# Mutating a nanobody against a Flavobacteriaceae antibiotic biosynthesis monooxygenase

Target, antibiotic biosynthesis monooxygenase: MKKSYLTVVAKIEVNETDKTSMLSELKQLVSKSKTEEGNIDYILHTDNDNPNEFFVFEQWTNTEALKKHSQSKHYMQFKKASEGKLKEFVVHKMTEMVI

Starting nanobody, numbered sequentially along the chain: QVQLQESGGGLVQAGGSLRLSCAASGSTLSNYFFGWYRQAPGKEREQVAGIFSDGTTDYADSVKGRFTISRDNDTVYLQMNSLKPEDTAVYYCAAQLEEGLYTLDLEIYWGQGTQVTVSS

The two are predicted to dock like this:
């Protein structure tokens, strides 16, 4: 059985030389994303073993909310600001299983 | 490698309607998000409507209930009803690969724009 909400984990590895600026951009992204209709959680994490890796844990009420997030002004601003400054950007879109 | 050509702009009286078209060519476009954007003089370009490959749509609050975005395989449309003078702008079609939204490879293809002028 599966839950109806979506879980998203985004892995974001920044270039070392851009870490300070990209962390600032990530904080702005988080702040604005929490205000979106259909956002349940949007939480920035640092990786304890890899200092240039960040993870964003997200939950969204449905696929429509997540799609609208991907086209939001703050998401697109983050993508533009990140140009040439990331080593990796990977998104996993997931559905919680009931066990 | 996506080329976009807008058409259907023009001069129209307030309360009137226009239908914009965006002809897309280049590669298979079934995995693309398409958006209509507009830019009035002295203002930032803003998204007014968008459509995903699965038909999911999104609209700016300022146009909800008046504008409708739709697509077939090669063409994206914007039906604009109940036009107001504040809708006057250059309208742009844009395309993005949907998977690119979640990767490093985000590229946006733009048309050259079509002018819409709404007289009072």
């Amino acid at each position: 059985m599966k839950k109806s909400y979506l879980t998203v984990v985004a892995k974001i590895e920044v270039n070392e030389t851009d870490k300070t600026s990209m962390l600032s951009e990530l904080k702005q992204l988080v702040s604005k994303s929490k205000t979106e209709e259909g956002n349940i959680d949007y939480i920035l994490h640092t990786d304890n073993d890899n200092p240039n890796e960040f993870f964003v844990f997200e939950q969204w009420t449905n696929t429509e909310a997540l799609k609208k997030h991907s086209q939001s002004k703050h998401y697109m601003q983050f993508k533009k600001a990140s140009e040439g400054k990331l080593k990796e950007f990977v998104v996993h879109k997931m559905t919680e299983m009931v066990i | 490698q996506v080329q976009l050509q807008e058409s259907g702009g023009g001069l129209v009286q307030a309360g009137g309607s226009l239908r914009l078209s965006c002809a897309a060519s280049g590669s298979t476009l079934s995995n693309y998000f398409f958006g209509w954007y507009r830019q009035a003089p002295g203002k930032e370009r803003e998204q007014v409507a968008g459509i995903f490959s699965d038909g999911t749509t999104d609209y700016a609050d300022s146009v909800k209930g008046r504008f409708t975005i739709s697509r077939d395989n090669d063409t994206v449309y914007l039906q604009m009803n109940s036009l107001k003078p504040e809708d006057t702008a250059v309208y742009y079609c844009a395309a993005q690969l949907e998977e690119g939204l979640y990767t490093l490879d985000l590229e946006i293809y733009w048309g050259q724009g079509t002018q819409v002028t709404v007289s009072s």

Every structure and binding effect here comes from computation, not experiment.

## Trial 1: Y102W

Y102, in the binder's CDR3, rests against target S70 and V91. Swap in tryptophan and the target is predicted to be held more tightly. W102 keeps those contacts and adds target L66, H69, Y75 and K93, so the larger ring probably fills space between helix and strand that tyrosine leaves open. Binder E99 also gains a salt bridge to target K93. This becomes the working design.

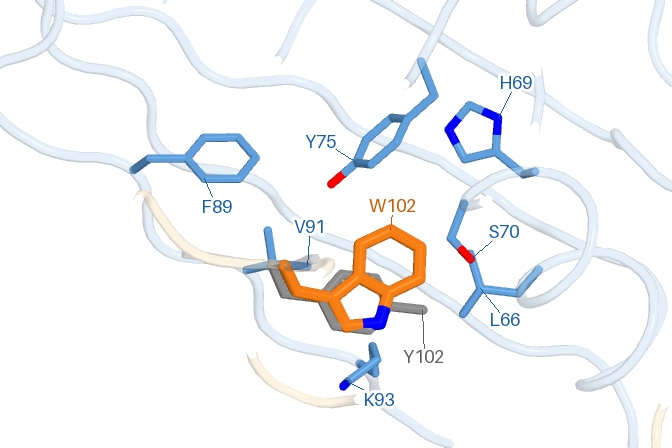
Y102W (old side chain gray, new orange) among target L66, H69, S70, Y75, V91 and K93 (blue). In every panel, a dashed line is a polar contact in that particular model; the description keeps to bonds found in a majority of the models.

## Trial 2: F33Y

F33 in CDR1 lies against target Q71. The tyrosine variant is expected to associate less readily than the working design. Y33 hydrogen-bonds to Q71, but the binder's framework Q47 loses its own bond to that residue. The hydroxyl may just displace an existing partner, and F33 stays.

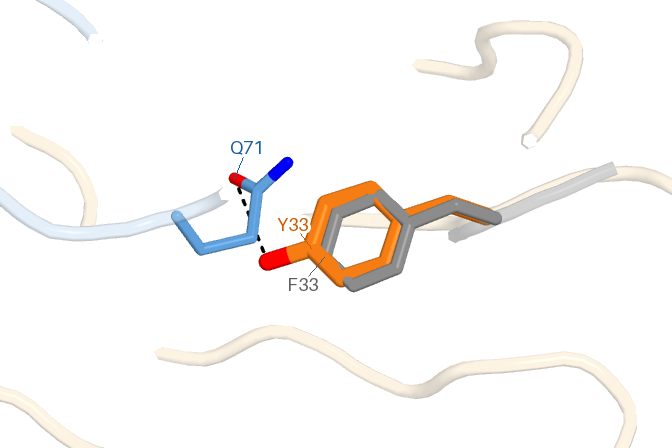
F33Y beside target Q71.

## Trial 3: L106Y

L106 in CDR3 touches target K79 and E83. The model gives essentially unaltered binding for L106Y. Tyrosine still leans on K79 and replaces the E83 packing with a hydrogen bond, apparently an even trade. The working design is unchanged.

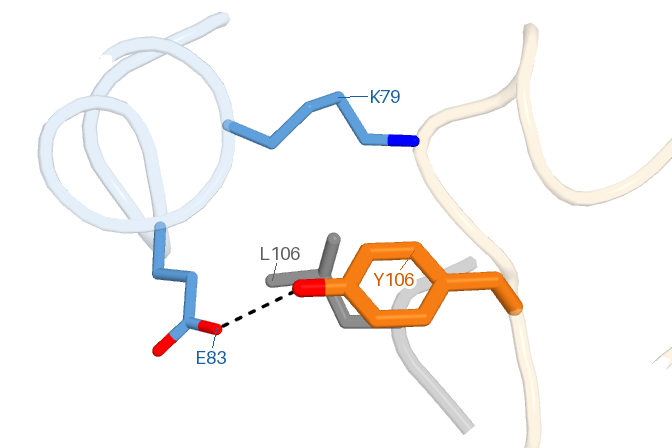
L106Y with target K79 and E83.

## Trial 4: T56I, L101F and L106Y

T56 in CDR2 touches target E64 and K67. CDR3's L101 meets target S70, with backbone bonds to Y75 and K79, while L106 touches K79 and E83. With all three mutations, the predicted hold is tighter.

I56 contacts only E64, F101 extends to Q71, and Y106 again bonds to E83. Since L106Y alone changes little, the gain plausibly comes from position 56 or 101, but neither is isolated. All three enter the working design.

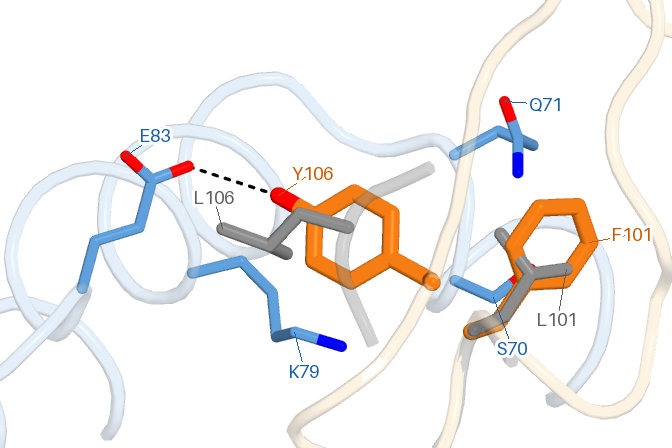
L101F and L106Y with target S70, Q71, K79 and E83.

## Trial 5: F33Y, G100S and L104F

F33 meets target Q71. In CDR3, the G100 backbone bonds to target K79, and L104 sits against target L86, E88 and F89. This variant is predicted to associate far less readily. S100 keeps the backbone bond, but F104 loses E88 and binder Q47 again lets go of Q71. F33Y is unfavorable alone, so the other mutations' shares are unclear. None is kept.

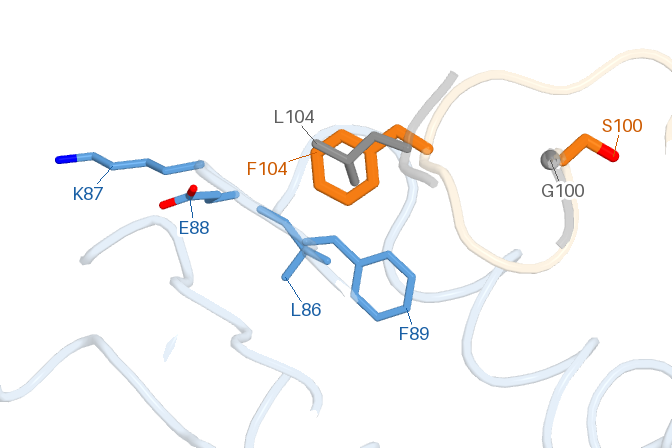
L104F and G100S near target L86, K87, E88 and F89.

## Trial 6: F52M

The CDR2 ring of F52 lies against target K67 and Q71. Modelled binding is heavily impaired with methionine, and no reliable complex emerges. A flat, rigid ring may support those long side chains in a way a flexible one cannot. F52 stays.

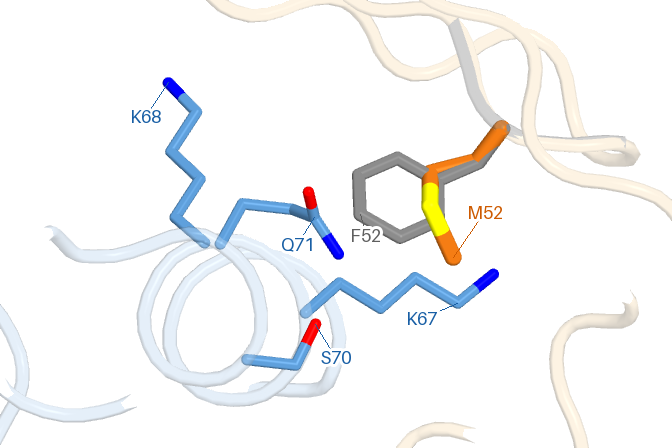
F52M laid onto the earlier pose, with target K67, K68, S70 and Q71.

## Trial 7: I56V

I56 contacts target E64. Shorten it to valine and the target should, by prediction, be held about equally tightly. V56 touches both E64 and K67, suggesting that either branched side chain fits. The working design retains isoleucine.

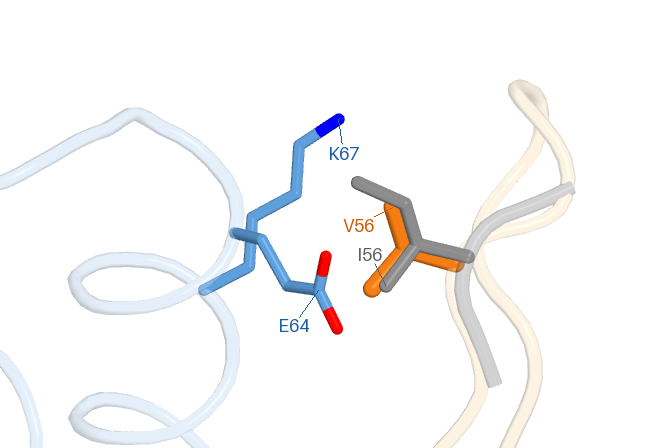
I56V with target E64 and K67.

## Trial 8: F33S

This time serine replaces the F33 ring next to target Q71. The variant is computed to associate far less readily. S33 hydrogen-bonds to Q71 but gives up the packing, and binder Y106 loses its bond to target E83. As with tyrosine, a hydroxyl seems no substitute for phenylalanine's fit, so F33 remains.

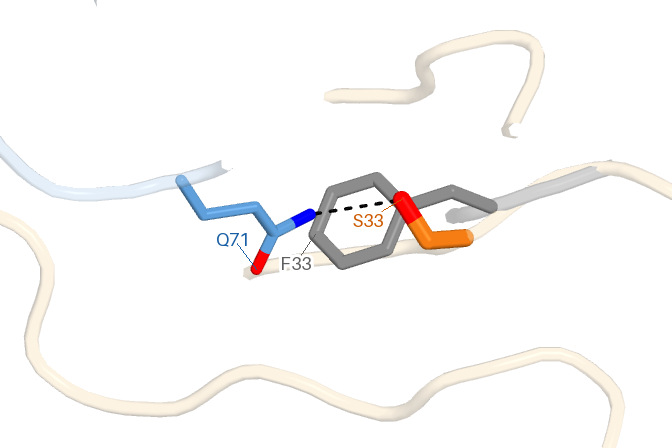
F33S beside target Q71.

## Trial 9: D54S

D54 in CDR2 forms a salt bridge with target K67. The model reports much weaker binding for D54S. The pose shifts: S54 bonds to target Q71, binder F33 moves from Q71 to target M76, and binder K64 comes close to the like-charged target K73. The salt bridge probably helps set the nanobody's position. D54 is kept.

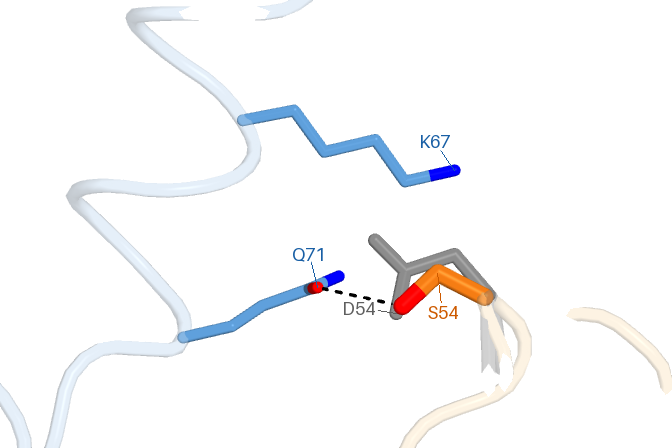
D54S with target K67 and Q71, the old binder laid onto the new pose.

## Trial 10: D54Y

Here tyrosine replaces D54, the charge partner of target K67. The predicted hold becomes far weaker, and the nanobody cannot be placed with confidence. Small and large neutral replacements both fare badly, which points to the missing charge more than to size. The aspartate stays.

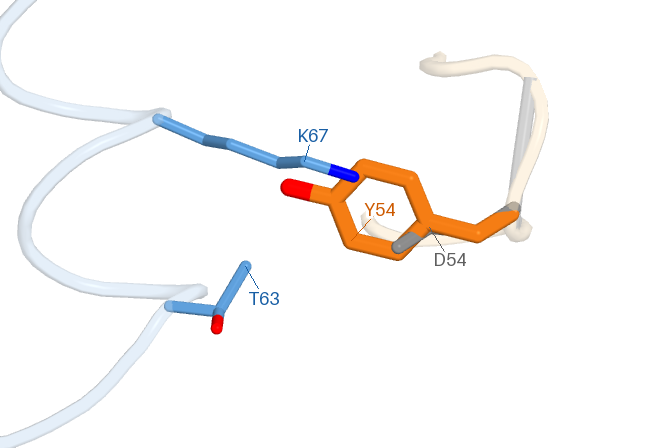
D54Y laid onto the earlier pose, near target T63 and K67.

## Trial 11: D58A

D58 in CDR2 lies against target K68. The alanine variant is expected to associate far less readily, and it has no dependable bound structure. That contact alone hardly explains so large an effect. Charge may matter, since the pair forms a salt bridge in the starting design. D58 is retained.

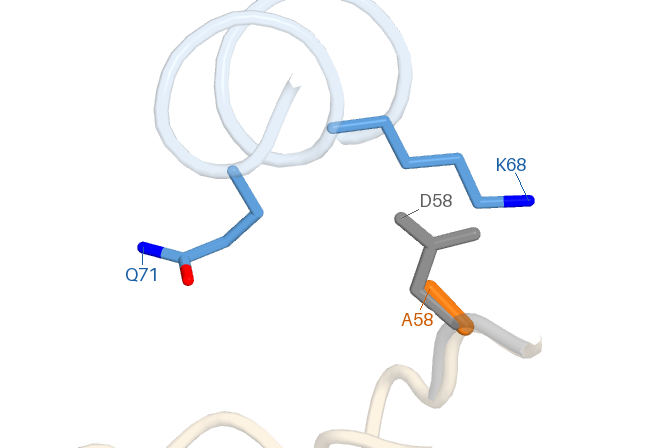
D58A laid onto the earlier pose, with target K68 and Q71.

## Trial 12: T103M

T103 in CDR3 bonds to target K79 through its backbone. Computed binding drops sharply with methionine. The backbone bond survives, but binder L104 loses target E88 and binder Y106 loses its bond to target E83. The longer side chain may disturb the surrounding loop, and it is not adopted.

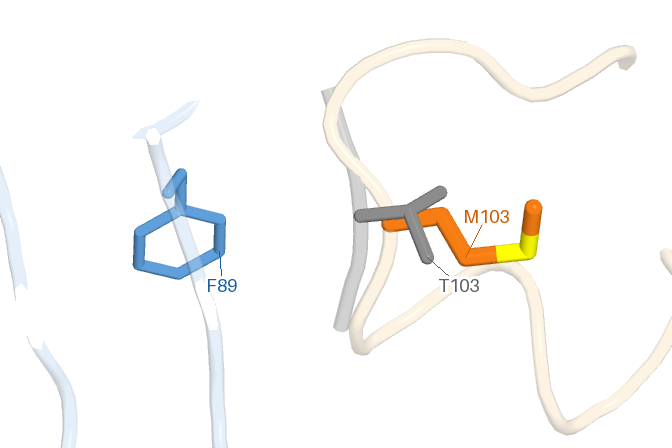
T103M near target F89.

## Trial 13: F33Y, W102Q and L104N

F33 touches target Q71, W102 fills the site around target L66, Y75 and V91, and L104 meets target L86, E88 and F89. Make these mutations together and the model predicts a far weaker hold, with no trustworthy pose. Polar amides likely suit those largely hydrophobic CDR3 sites poorly, though their effects cannot be separated from each other or from F33Y. All are discarded.

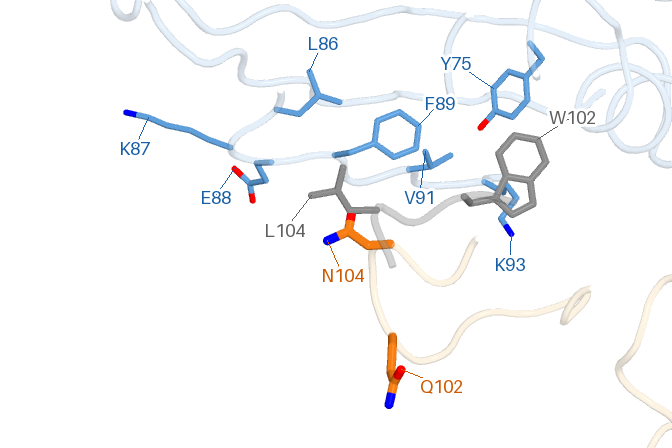
W102Q and L104N laid onto the earlier pose, with target Y75, L86, E88, F89 and V91.

## Trial 14: F33L, D58S and Y106R

F33 contacts target Q71, D58 contacts target K68, and Y106 lies along target K79 while bonding to E83. The variant is predicted to associate much less readily.

L33 only grazes Q71, S58 bonds to Q71, and R106 finds no stable partner, perhaps repelled by K79. New salt bridges, from binder E44 to target K80 and binder E98 to target K67, apparently fail to compensate. No single mutation can be blamed, and none is carried forward.

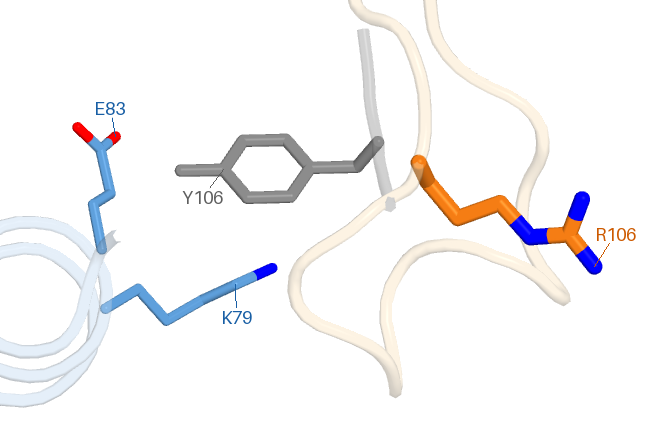
Y106R with target K79 and E83.

## Trial 15: F33Y, D54F and F101L

F33 meets target Q71, D54 pairs with target K67, and the F101 ring covers target S70 and Q71. Modelled binding is severely impaired, leaving no credible complex to inspect. Losing the D54 charge could be enough, judging by the single mutations there, so this says little about F101L. The working design stands.

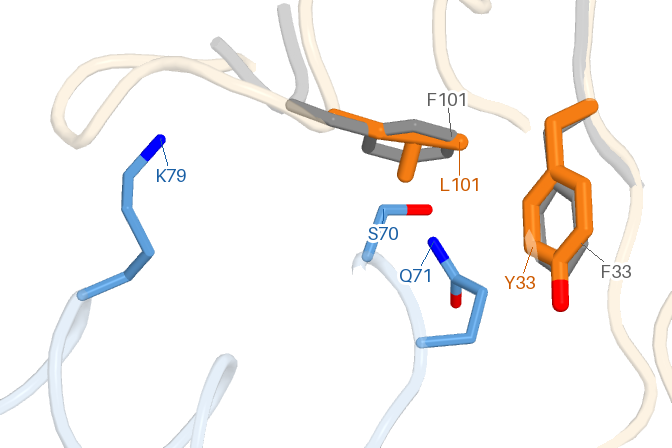
F101L and F33Y laid onto the earlier pose, with target S70, Q71 and K79.

## Trial 16: F101L, W102Y and Y106D

F101 covers target S70 and Q71, W102 spans the helix and strand, and Y106 engages target K79 and E83. With two reversions and a new aspartate, the target is expected to be held far more weakly.

L101 loses Q71, and Y102 retreats to S70 and V91. D106 makes a salt bridge with K79, which does not rescue the combination. Lost aromatic surface is a likely contributor, consistent with trial 1. The mutations are dropped.

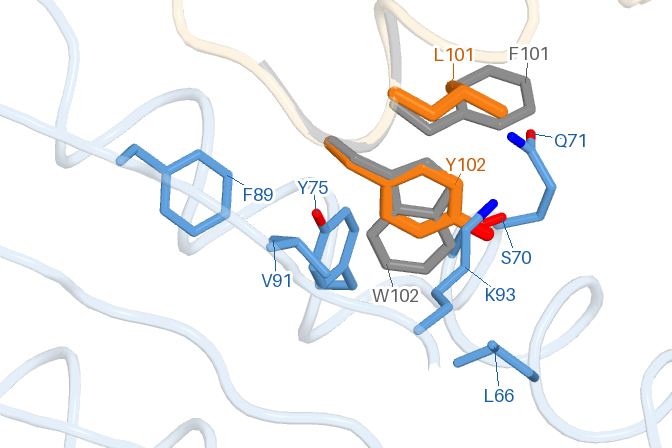
W102Y and F101L with target L66, S70, Q71, Y75, V91 and K93.

## Trial 17: T103S

Serine removes a methyl group from T103, whose backbone bonds to target K79. This variant is predicted to associate more readily. S103 keeps that bond, and the binder's D105 backbone takes over from F101 in bonding to K79. Binder Y106 shifts its hydrogen bond from target E83 to S82. Given the methionine result, a smaller side chain probably lets the loop settle better. T103S is adopted.

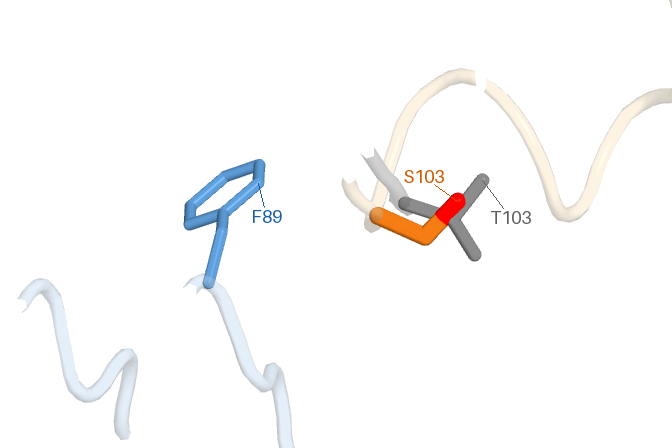
T103S near target F89.

## The resulting design

The best design overall carries T56I, L101F, Y102W, T103S and L106Y. It has a confidently modelled interface and is predicted to bind far better than the starting nanobody.

Final sequence: QVQLQESGGGLVQAGGSLRLSCAASGSTLSNYFFGWYRQAPGKEREQVAGIFSDGITDYADSVKGRFTISRDNDTVYLQMNSLKPEDTAVYYCAAQLEEGFWSLDYEIYWGQGTQVTVSS

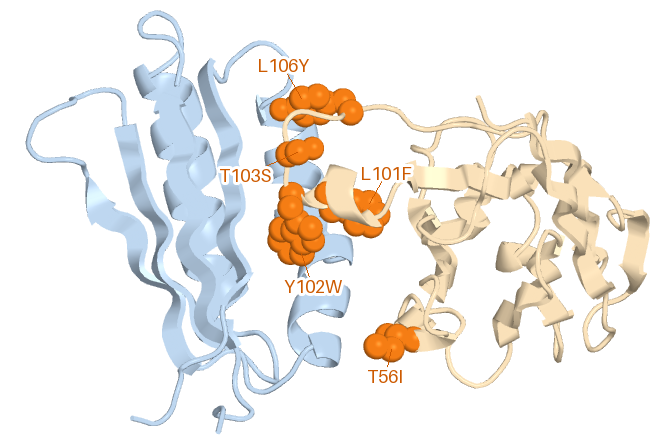
The final complex, target pale blue and binder pale orange, with side chains that differ from the start as orange spheres.

## What this target wants from a binder

In CDR3, the predictions favor tryptophan at 102, reaching target L66, H69, S70, Y75 and V91, and a small serine at 103 while the loop backbone bonds to target K79. They also support F101 over target S70 and Q71, and L104 against target L86, E88 and F89, although those positions are only varied in combinations.

Elsewhere, the models prefer phenylalanine at both 33 and 52 around target Q71, with binder Q47 bonding to it. They favor aspartates at 54 and 58, facing target K67 and K68. There is more freedom at 56, where isoleucine and valine are comparable, and at 106, where leucine and tyrosine are.

The predictions argue against neutralizing either aspartate, replacing the rings at 33 or 52, adding a hydroxyl at 33, or lengthening 103. A new hydrogen bond or salt bridge is not enough by itself: several variants gain one, yet lose existing contacts and have weaker predicted binding.